# Mutating a nanobody against a bacterial integrase

The target is an integrase from Gammaproteobacteria, or possibly one domain of it. The site is largely helical, with strands and loops also contributing.

Target sequence: MSKELSLAAENGAEVSELPNGLSFNASTGQWRAQYKGQRITYSTARYGDMAKDLAHSALKRMLAGNFDPVADDLLLKYSWRMDDAATQLGLSLGQLRQWMLTGIVNGKEIRSPKRDVQGVDRISGHELMMAQERLRLE

Starting nanobody: EVQLLESGGGEVQPGGSLRLSCAASGFTVSSGNMHWYRQAPGKQREWVSTILIIGFTIYAESVKGRFTISRDNAKNTLYLQMSSLRAEDTAVYYCARISGTPDSKLVWGQGTLVTVKP

Predicted starting complex, target first:
């Protein structure tokens, strides 16, 4: 059987069940959400660890009948100043940066992009939308 | 069935203001992203503004600072407040949302005409 399965296990890439419609292409490094003729991909090269969460969020919206590729395209074209994003989320800039890096905000663990944002001036609209969804649901 | 009905268009002088309304039925305006588009005579329909489910607003660069998108959930109505109007804003204005079907196509209203006198 193949070295690729063995290497995946060694690198912590667990053979775990993914929701139907969510998949990863190891050769391109892309996460895909797909449901009834709708699809979108997010590159790990661009989005890092957030790529899976972005794809999963898109899949949830597809399943709910709320996937809006026009809105997604628009959000990809825009970025937000970090201080403006923090204000929209009801956080201080320091809280937003800490949450994005560690996944901890107001003493609570809420899944984040795990991105070192020290010195980063802007985040994408998709990141901001996901942050608000996660903070609202948590 | 999802239906959208725009109103509030008319003639206005340059620098003037108008508020467009989009009455929705068959869904609630807060349940999905809502969009404004416009189409000038002889041109393709272009995106103007979007309000996301979570309340964030996004604007085309040509209208940023002059137009404000909003919604009133109690009246199930989407609005576009337009100010500092210019001749290039003359167009038929449409509201739109995703149909909620698997193909995610936009559903459009009939449009409302805004004419800014030269």
């Amino acid at each position: 059987m193949s070295k690729e399965l063995s290497l995946a296990a060694e690198n912590g890439a667990e053979v775990s069940e993914l929701p139907n419609g969510l998949s990863f292409n190891a050769s391109t490094g892309q996460w895909r959400a797909q449901y009834k003729g709708q699809r979108i991909t997010y590159s790990t090269a661009r989005y890092g660890d957030m790529a899976k969460d972005l794809a999963h969020s898109a899949l949830k919206r597809m399943l709910a009948g709320n996937f809006d590729p026009v809105a997604d395209d628009l959000l990809l074209k825009y970025s937000w100043r970090m201080d403006d994003a923090a204000t929209q989320l009801g956080l201080s800039l320091g809280q937003l940066r800490q949450w994005m890096l560690t996944g901890i905000v107001n003493g609570k663990e809420i899944r984040s992009p795990k991105r070192d944002v020290q010195g980063v001036d802007r985040i994408s609209g998709h990141e901001l939308m996901m942050a608000q969804e996660r903070l609202r649901l948590e | 069935e999802v239906q959208l009905l725009e109103s509030g268009g008319g003639e206005v002088q340059p620098g003037g203001s108008l508020r467009l309304s989009c009455a929705a039925s068959g869904f609630t305006v807060s349940s999905g992203n809502m969009h404004w588009y416009r189409q000038a005579p002889g041109k393709q329909r272009e995106w103007v503004s979007t309000i996301l489910i979570i309340g964030f607003t996004i604007y085309a660069e040509s209208v940023k600072g002059r137009f404000t998108i909003s919604r009133d959930n109690a009246k199930n109505t989407l609005y576009l407040q337009m100010s500092s109007l210019r001749a290039e804003d003359t167009a038929v204005y449409y509201c739109a949302r995703i149909s909620g079907t698997p193909d995610s196509k936009l559903v459009w209203g009939q449009g409302t005409l805004v004419t800014v006198k030269p």

Residues are numbered sequentially along each chain, not by an antibody scheme. All structures and outcomes here are predictions, and none has been checked by experiment.

At the start, the binder's CDR1 loop hydrogen-bonds to target Asp68, CDR2 covers target Leu75, Tyr78 and Trp80, and CDR3 reaches target Lys36, Gln38 and Phe67. Each round mutates the best design so far and is compared with it.

## Round 1: Thr50Arg and Gly100Leu

Per the model, Thr50Arg with Gly100Leu probably impairs recognition of the target severely. Binder Thr50 in CDR2 only grazes target Leu74, as Gly100 in CDR3 does target Gly65. The mutant cannot be placed reliably. Either larger side chain may lack room, and both are discarded.

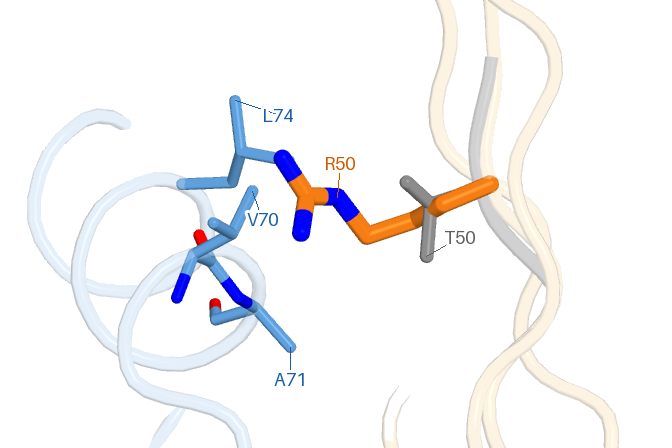
Thr50Arg laid onto the earlier pose, with the old side chain gray, the new one orange and target Val70, Ala71 and Leu74 blue. Here and below, any dashes link polar atoms that lie close in one sampled model; the discussion ignores those that don't recur across predictions.

## Round 2: Phe56Asn and Ile98Lys

The binder with Phe56Asn and Ile98Lys is predicted to be a far weaker hit than the best design so far. Its Phe56 in CDR2 originally rests against target Trp80, Gln88 and Leu128, and Ile98 in CDR3 against target Asp68. With both hydrophobic side chains made polar, no dependable pose emerges, and neither change can be blamed alone.

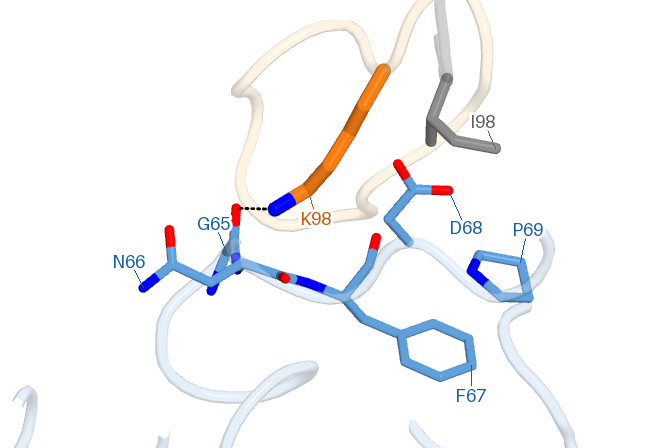
Ile98Lys beside target Gly65 through Pro69.

## Round 3: Leu52Val

Once Leu52Val is in the sequence, predicted affinity is lower. Both residues touch target Leu75 from CDR2, but the mutant loses hydrogen bonds from binder Pro102 to target Gln38 and from binder Ser104 to the backbone of target Phe67. The shorter valine may seat the binder differently, disturbing CDR3. Leucine stays.

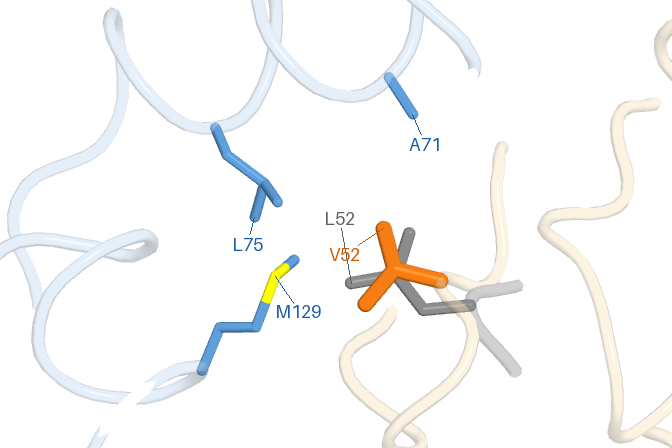
Leu52Val with target Ala71, Leu75 and Met129.

## Round 4: Phe56Pro

Our calculations indicate that Phe56Pro is roughly neutral toward complex formation. Proline keeps the contact with target Trp80 and trades target Gln88 and Leu128 for Tyr78, while binder Asn33 and Pro102 lose some packing. An aromatic ring thus seems dispensable here, but without a gain the mutation is not kept.

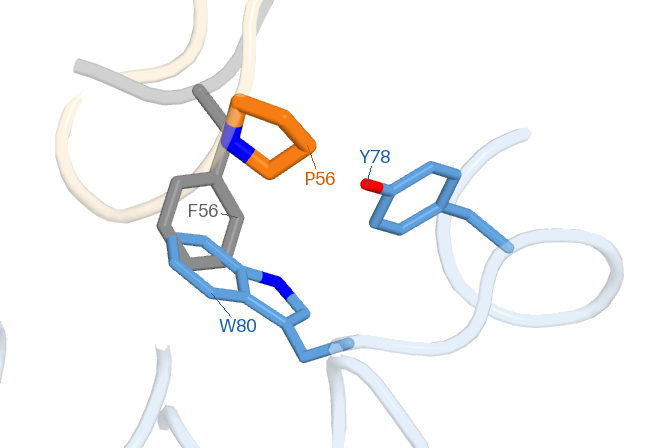
Phe56Pro near target Tyr78 and Trp80, with the old binder laid onto the new pose.

## Round 5: Asn33Asp and Ile54Thr

If Asn33Asp and Ile54Thr are introduced, binding is expected to stay about the same. In CDR1, Asn33's hydrogen bond to target Asp68 gives way to a close pairing of negative charges, with added packing on target Ala71. In CDR2, Ile54 lies against target Met129 and Gln132, whereas threonine merely brushes Gln132 and Arg136. These contacts do not explain the tolerance, and the starting design stays.

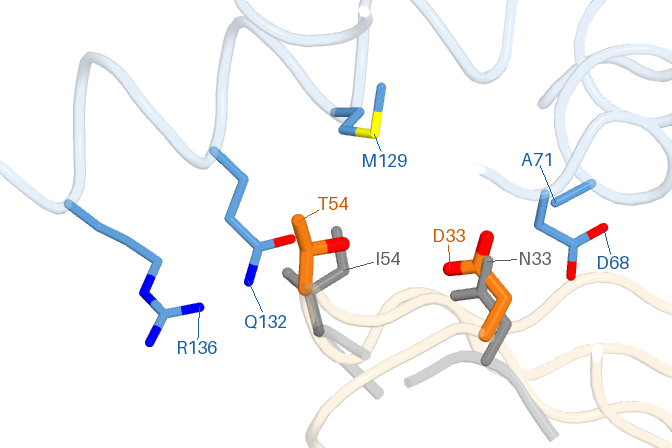
Asn33Asp and Ile54Thr with target Asp68, Ala71, Met129, Gln132 and Arg136.

## Round 6: Leu52Asp and Thr57Ile

From what the model says, Leu52Asp with Thr57Ile likely diminishes binding sharply. Beforehand, binder Leu52 contacts target Leu75 and binder Thr57 skims target Trp80; afterward, no pose is trustworthy. Burying a carboxylate against a hydrophobic surface is a plausible cost, though the pair does not isolate it.

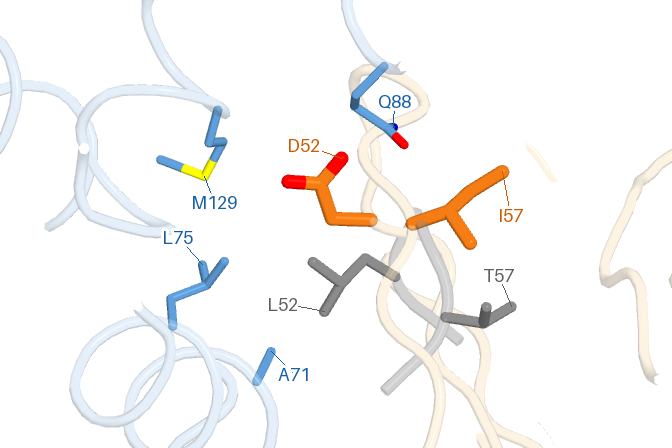
Leu52Asp and Thr57Ile with target Ala71, Leu75, Gln88 and Met129.

## Round 7: Ile98Arg

Per the model, Ile98Arg probably impairs recognition greatly. Isoleucine sits against target Asp68, so arginine might seem to offer a salt bridge, yet the mutant has no reliable pose. Together with the lysine in round 2, this suggests that a long, charged side chain fits poorly despite the nearby opposite charge.

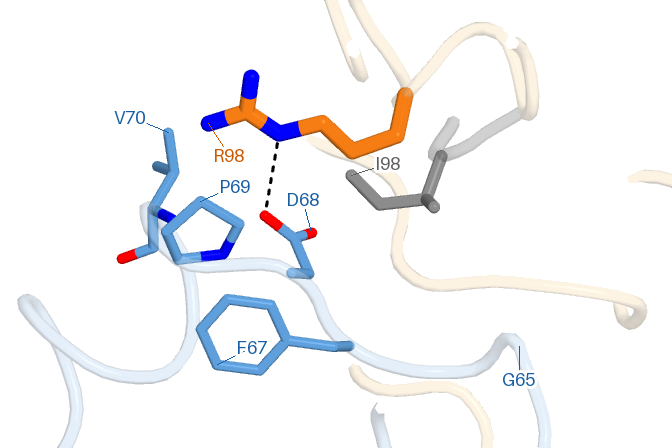
Ile98Arg with target Gly65, Phe67, Asp68, Pro69 and Val70.

## Round 8: Ile58Ala

The binder with Ile58Ala is a stronger predicted hit than the best design so far. This CDR2 position moves from target Leu75 and Tyr78 to Leu74 and Tyr78 as the pose shifts. Binder Leu52 and Ile54 now reach target Trp80, and framework Trp47 reaches target Val70, although Ile54 leaves target Met129 and Gln132. Removing bulk may let the neighbors settle more snugly. Ile58Ala is carried forward.

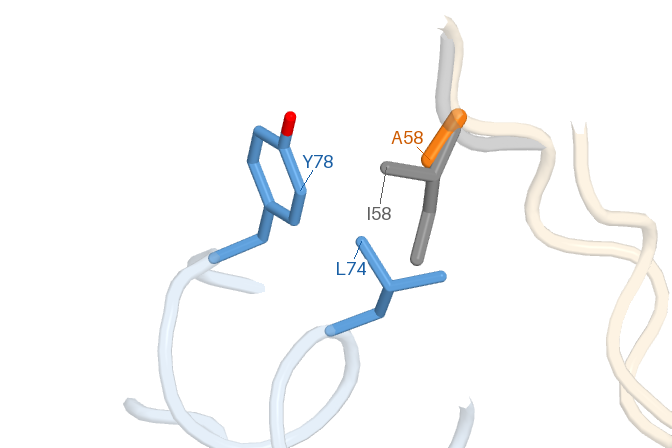
Ile58Ala near target Leu74 and Tyr78, with the old binder laid onto the new pose.

## Round 9: Asn33Ser

Once Asn33Ser is in the sequence, computed affinity falls. Asparagine hydrogen-bonds to target Asp68 and leans on Ala71, while serine scarcely reaches either. Since the similarly sized aspartate is tolerated within the pair in round 5, reach may matter more than charge. Asparagine stays.

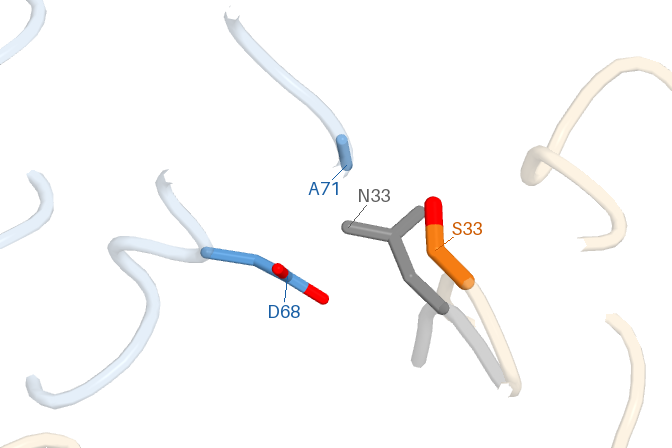
Asn33Ser with target Asp68 and Ala71.

## Round 10: Ile54Trp and Thr101Gly

Our calculations indicate that Ile54Trp with Thr101Gly is about neutral toward complex formation. Where isoleucine meets target Trp80 and Gln88, tryptophan covers Thr87, Gln88 and Gly90 and hydrogen-bonds to the Gln88 backbone. Binder position 101 grazes target Gly65 either way. Binder Ser104 gains contacts while Leu52 and Pro102 lose some, so the effects may cancel. Neither mutation is kept.

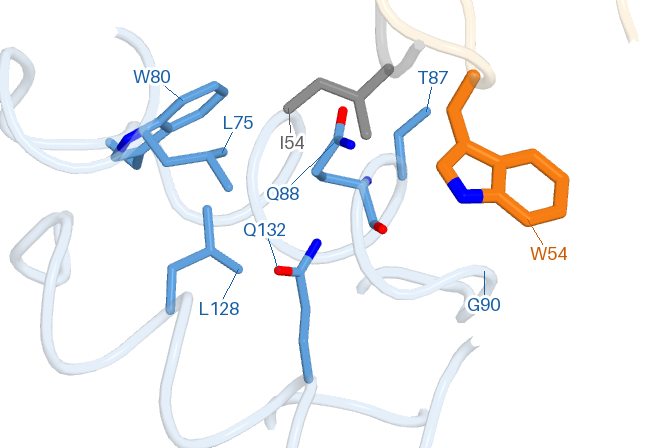
Ile54Trp among target residues including Trp80, Thr87, Gln88 and Gly90.

## Round 11: Ile54Val and Phe56Leu

If Ile54Val and Phe56Leu are introduced, binding is predicted to improve greatly. Valine retains target Trp80, adds Asp84 and Thr87, and hydrogen-bonds through its backbone to target Gln88. Leucine keeps phenylalanine's contacts with target Tyr78 and Trp80.

The pose shifts: binder Asn33 switches its hydrogen bond from target Asp68 to Gln88, binder His35 gains packing against target Asp68, and binder Leu52 exchanges target Leu75 for Leu74. Smaller hydrophobic side chains may allow a closer fit, though the credit belongs to the pair. Both are carried forward.

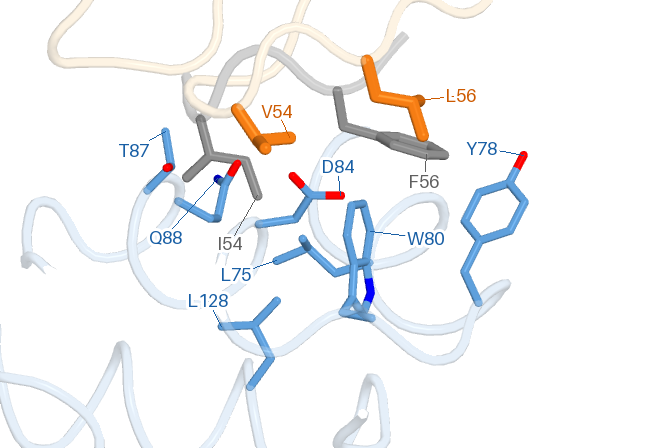
Ile54Val and Phe56Leu among target residues including Tyr78, Trp80, Asp84, Thr87 and Gln88.

## Round 12: Asp103Arg

From what the model says, Asp103Arg likely diminishes binding. In the current pose, Asp103 in CDR3 forms a salt bridge with target Lys36, a hydrogen bond with target Tyr35 and a backbone hydrogen bond with target Leu63. Arginine holds no stable contact, the pose moves, and binder Ser99 and Gly100 lose their bonds to target Gly65. Reversing the charge probably loosens the loop, so aspartate stays.

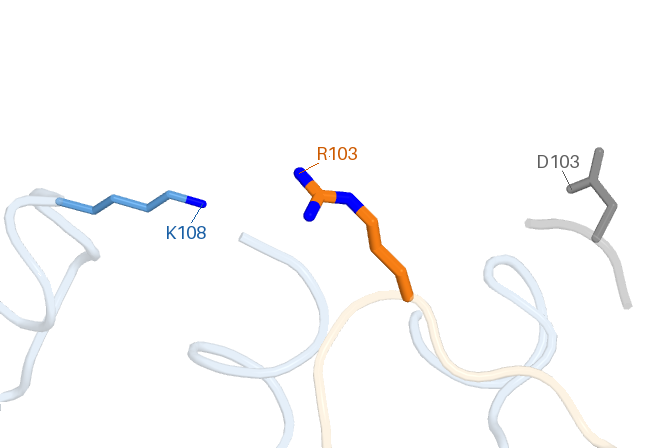
Asp103Arg with target Lys108, the old binder laid onto the new pose.

## Round 13: Leu52His

Per the model, Leu52His probably causes a large loss of recognition. Leucine nestles among target Ala71, Leu74 and Trp80; histidine, in a shifted pose, meets Ala71 and Leu75. Binder Asn33 returns to target Asp68, and both it and binder Ile53 lose hydrogen bonds to target Gln88. A rigid, polar ring seems ill suited to this hydrophobic patch.

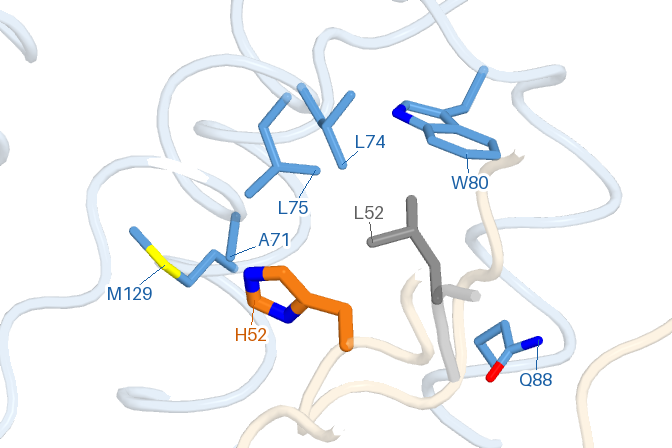
Leu52His among target residues including Ala71, Leu74, Leu75 and Trp80.

## Round 14: His35Leu and Leu52Met

The binder with His35Leu and Leu52Met is modelled as a much weaker hit than the best design so far. His35 in CDR1 hydrogen-bonds to target Asp68 and touches Val70, and a leucine side chain cannot make that bond. Methionine may also fit target Ala71, Leu74 and Trp80 less well than binder Leu52. The mutant has no credible pose, and the two effects cannot be separated.

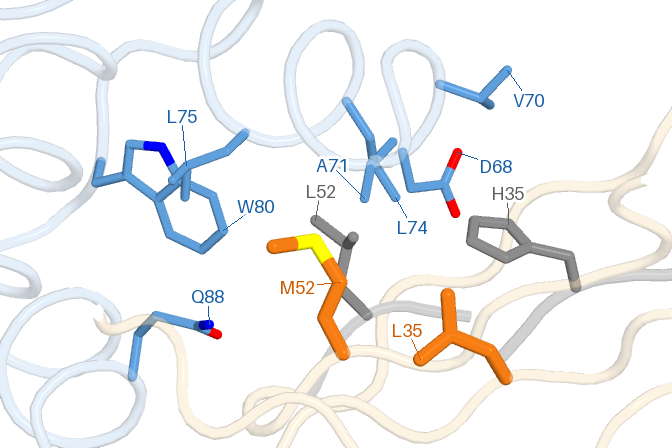
His35Leu and Leu52Met among target residues including Asp68, Val70, Leu74 and Trp80.

## Round 15: Ile98His and Asp103Leu

Once Ile98His and Asp103Leu are in the sequence, expected affinity is far lower. Histidine keeps isoleucine's contact with target Asp68 and swaps Asn66 for Phe67, bonding to its backbone. Leucine gives up aspartate's hold on target Tyr35, Lys36 and Leu63, and the CDR3 bonds to target Gly65 disappear. This echoes round 12, although histidine may add to the cost.

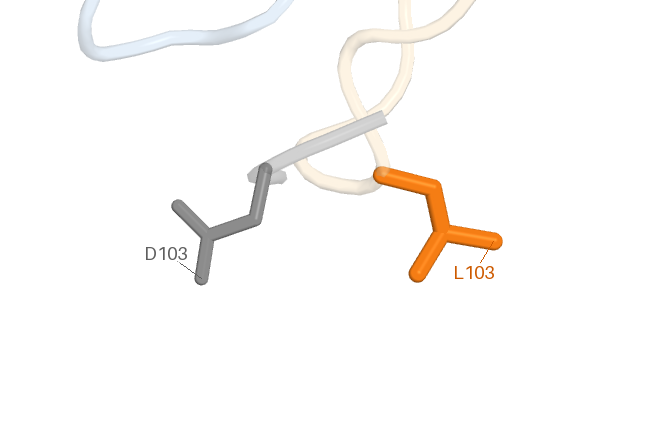
Asp103Leu with the old binder laid onto the new pose and no target residue near enough to draw.

## Round 16: Ala58Phe

Our calculations indicate that Ala58Phe strongly disfavors complex formation. Alanine touches only target Leu74, while phenylalanine also reaches Tyr78 and Trp80. However, the pose shifts, binder Asn33 leaves target Gln88 and Ala71 for Asp68, and binder His35 loses packing on Asp68. Extra local contact apparently comes at the expense of the wider fit.

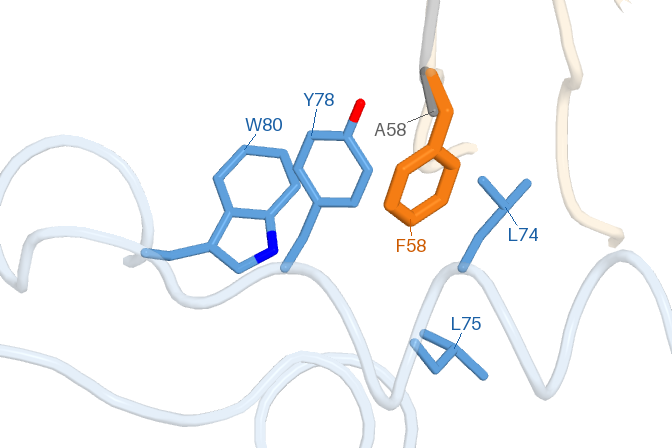
Ala58Phe near target Leu74, Leu75, Tyr78 and Trp80, with the old binder laid onto the new pose.

## The final design

The best design overall carries Ile54Val, Phe56Leu and Ile58Ala. It is predicted to bind far better than the start, with a confidently modelled interface.

Final sequence: EVQLLESGGGEVQPGGSLRLSCAASGFTVSSGNMHWYRQAPGKQREWVSTILIVGLTAYAESVKGRFTISRDNAKNTLYLQMSSLRAEDTAVYYCARISGTPDSKLVWGQGTLVTVKP

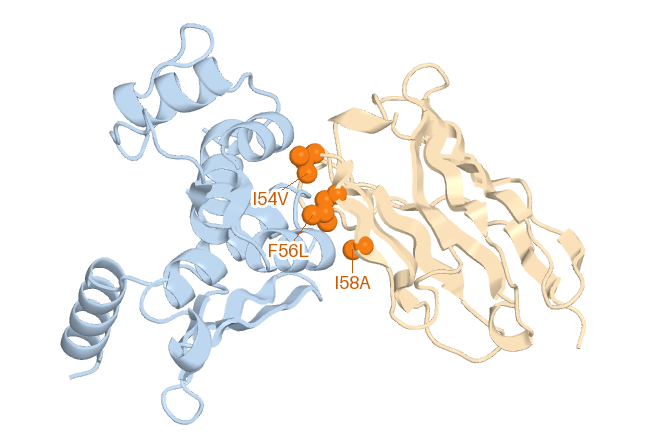
The final complex, with the target pale blue, the binder pale orange and the mutated side chains as orange spheres.

## What this target wants from a binder

The predictions favor a compact, hydrophobic CDR2 against target Leu74, Tyr78 and Trp80: alanine at binder position 58, with valine at 54 paired with leucine at 56. Trimming has limits, since position 52 does best with leucine.

Around this patch, they favor precise polar contacts. Binder Asn33 and the CDR2 backbone bond to target Gln88, binder His35 to target Asp68, and binder Ser99 and Gly100 to target Gly65. The binder's acidic Asp103 pairs with target Lys36 and Tyr35, while its Ile98 packs against target Asn66 and Asp68.

The predictions argue against a bulky ring at binder position 58, valine or histidine at 52, serine at 33, and arginine at 98 or 103. Replacing His35 or enlarging Thr50 and Gly100 also looks risky, though that evidence comes only from paired mutations.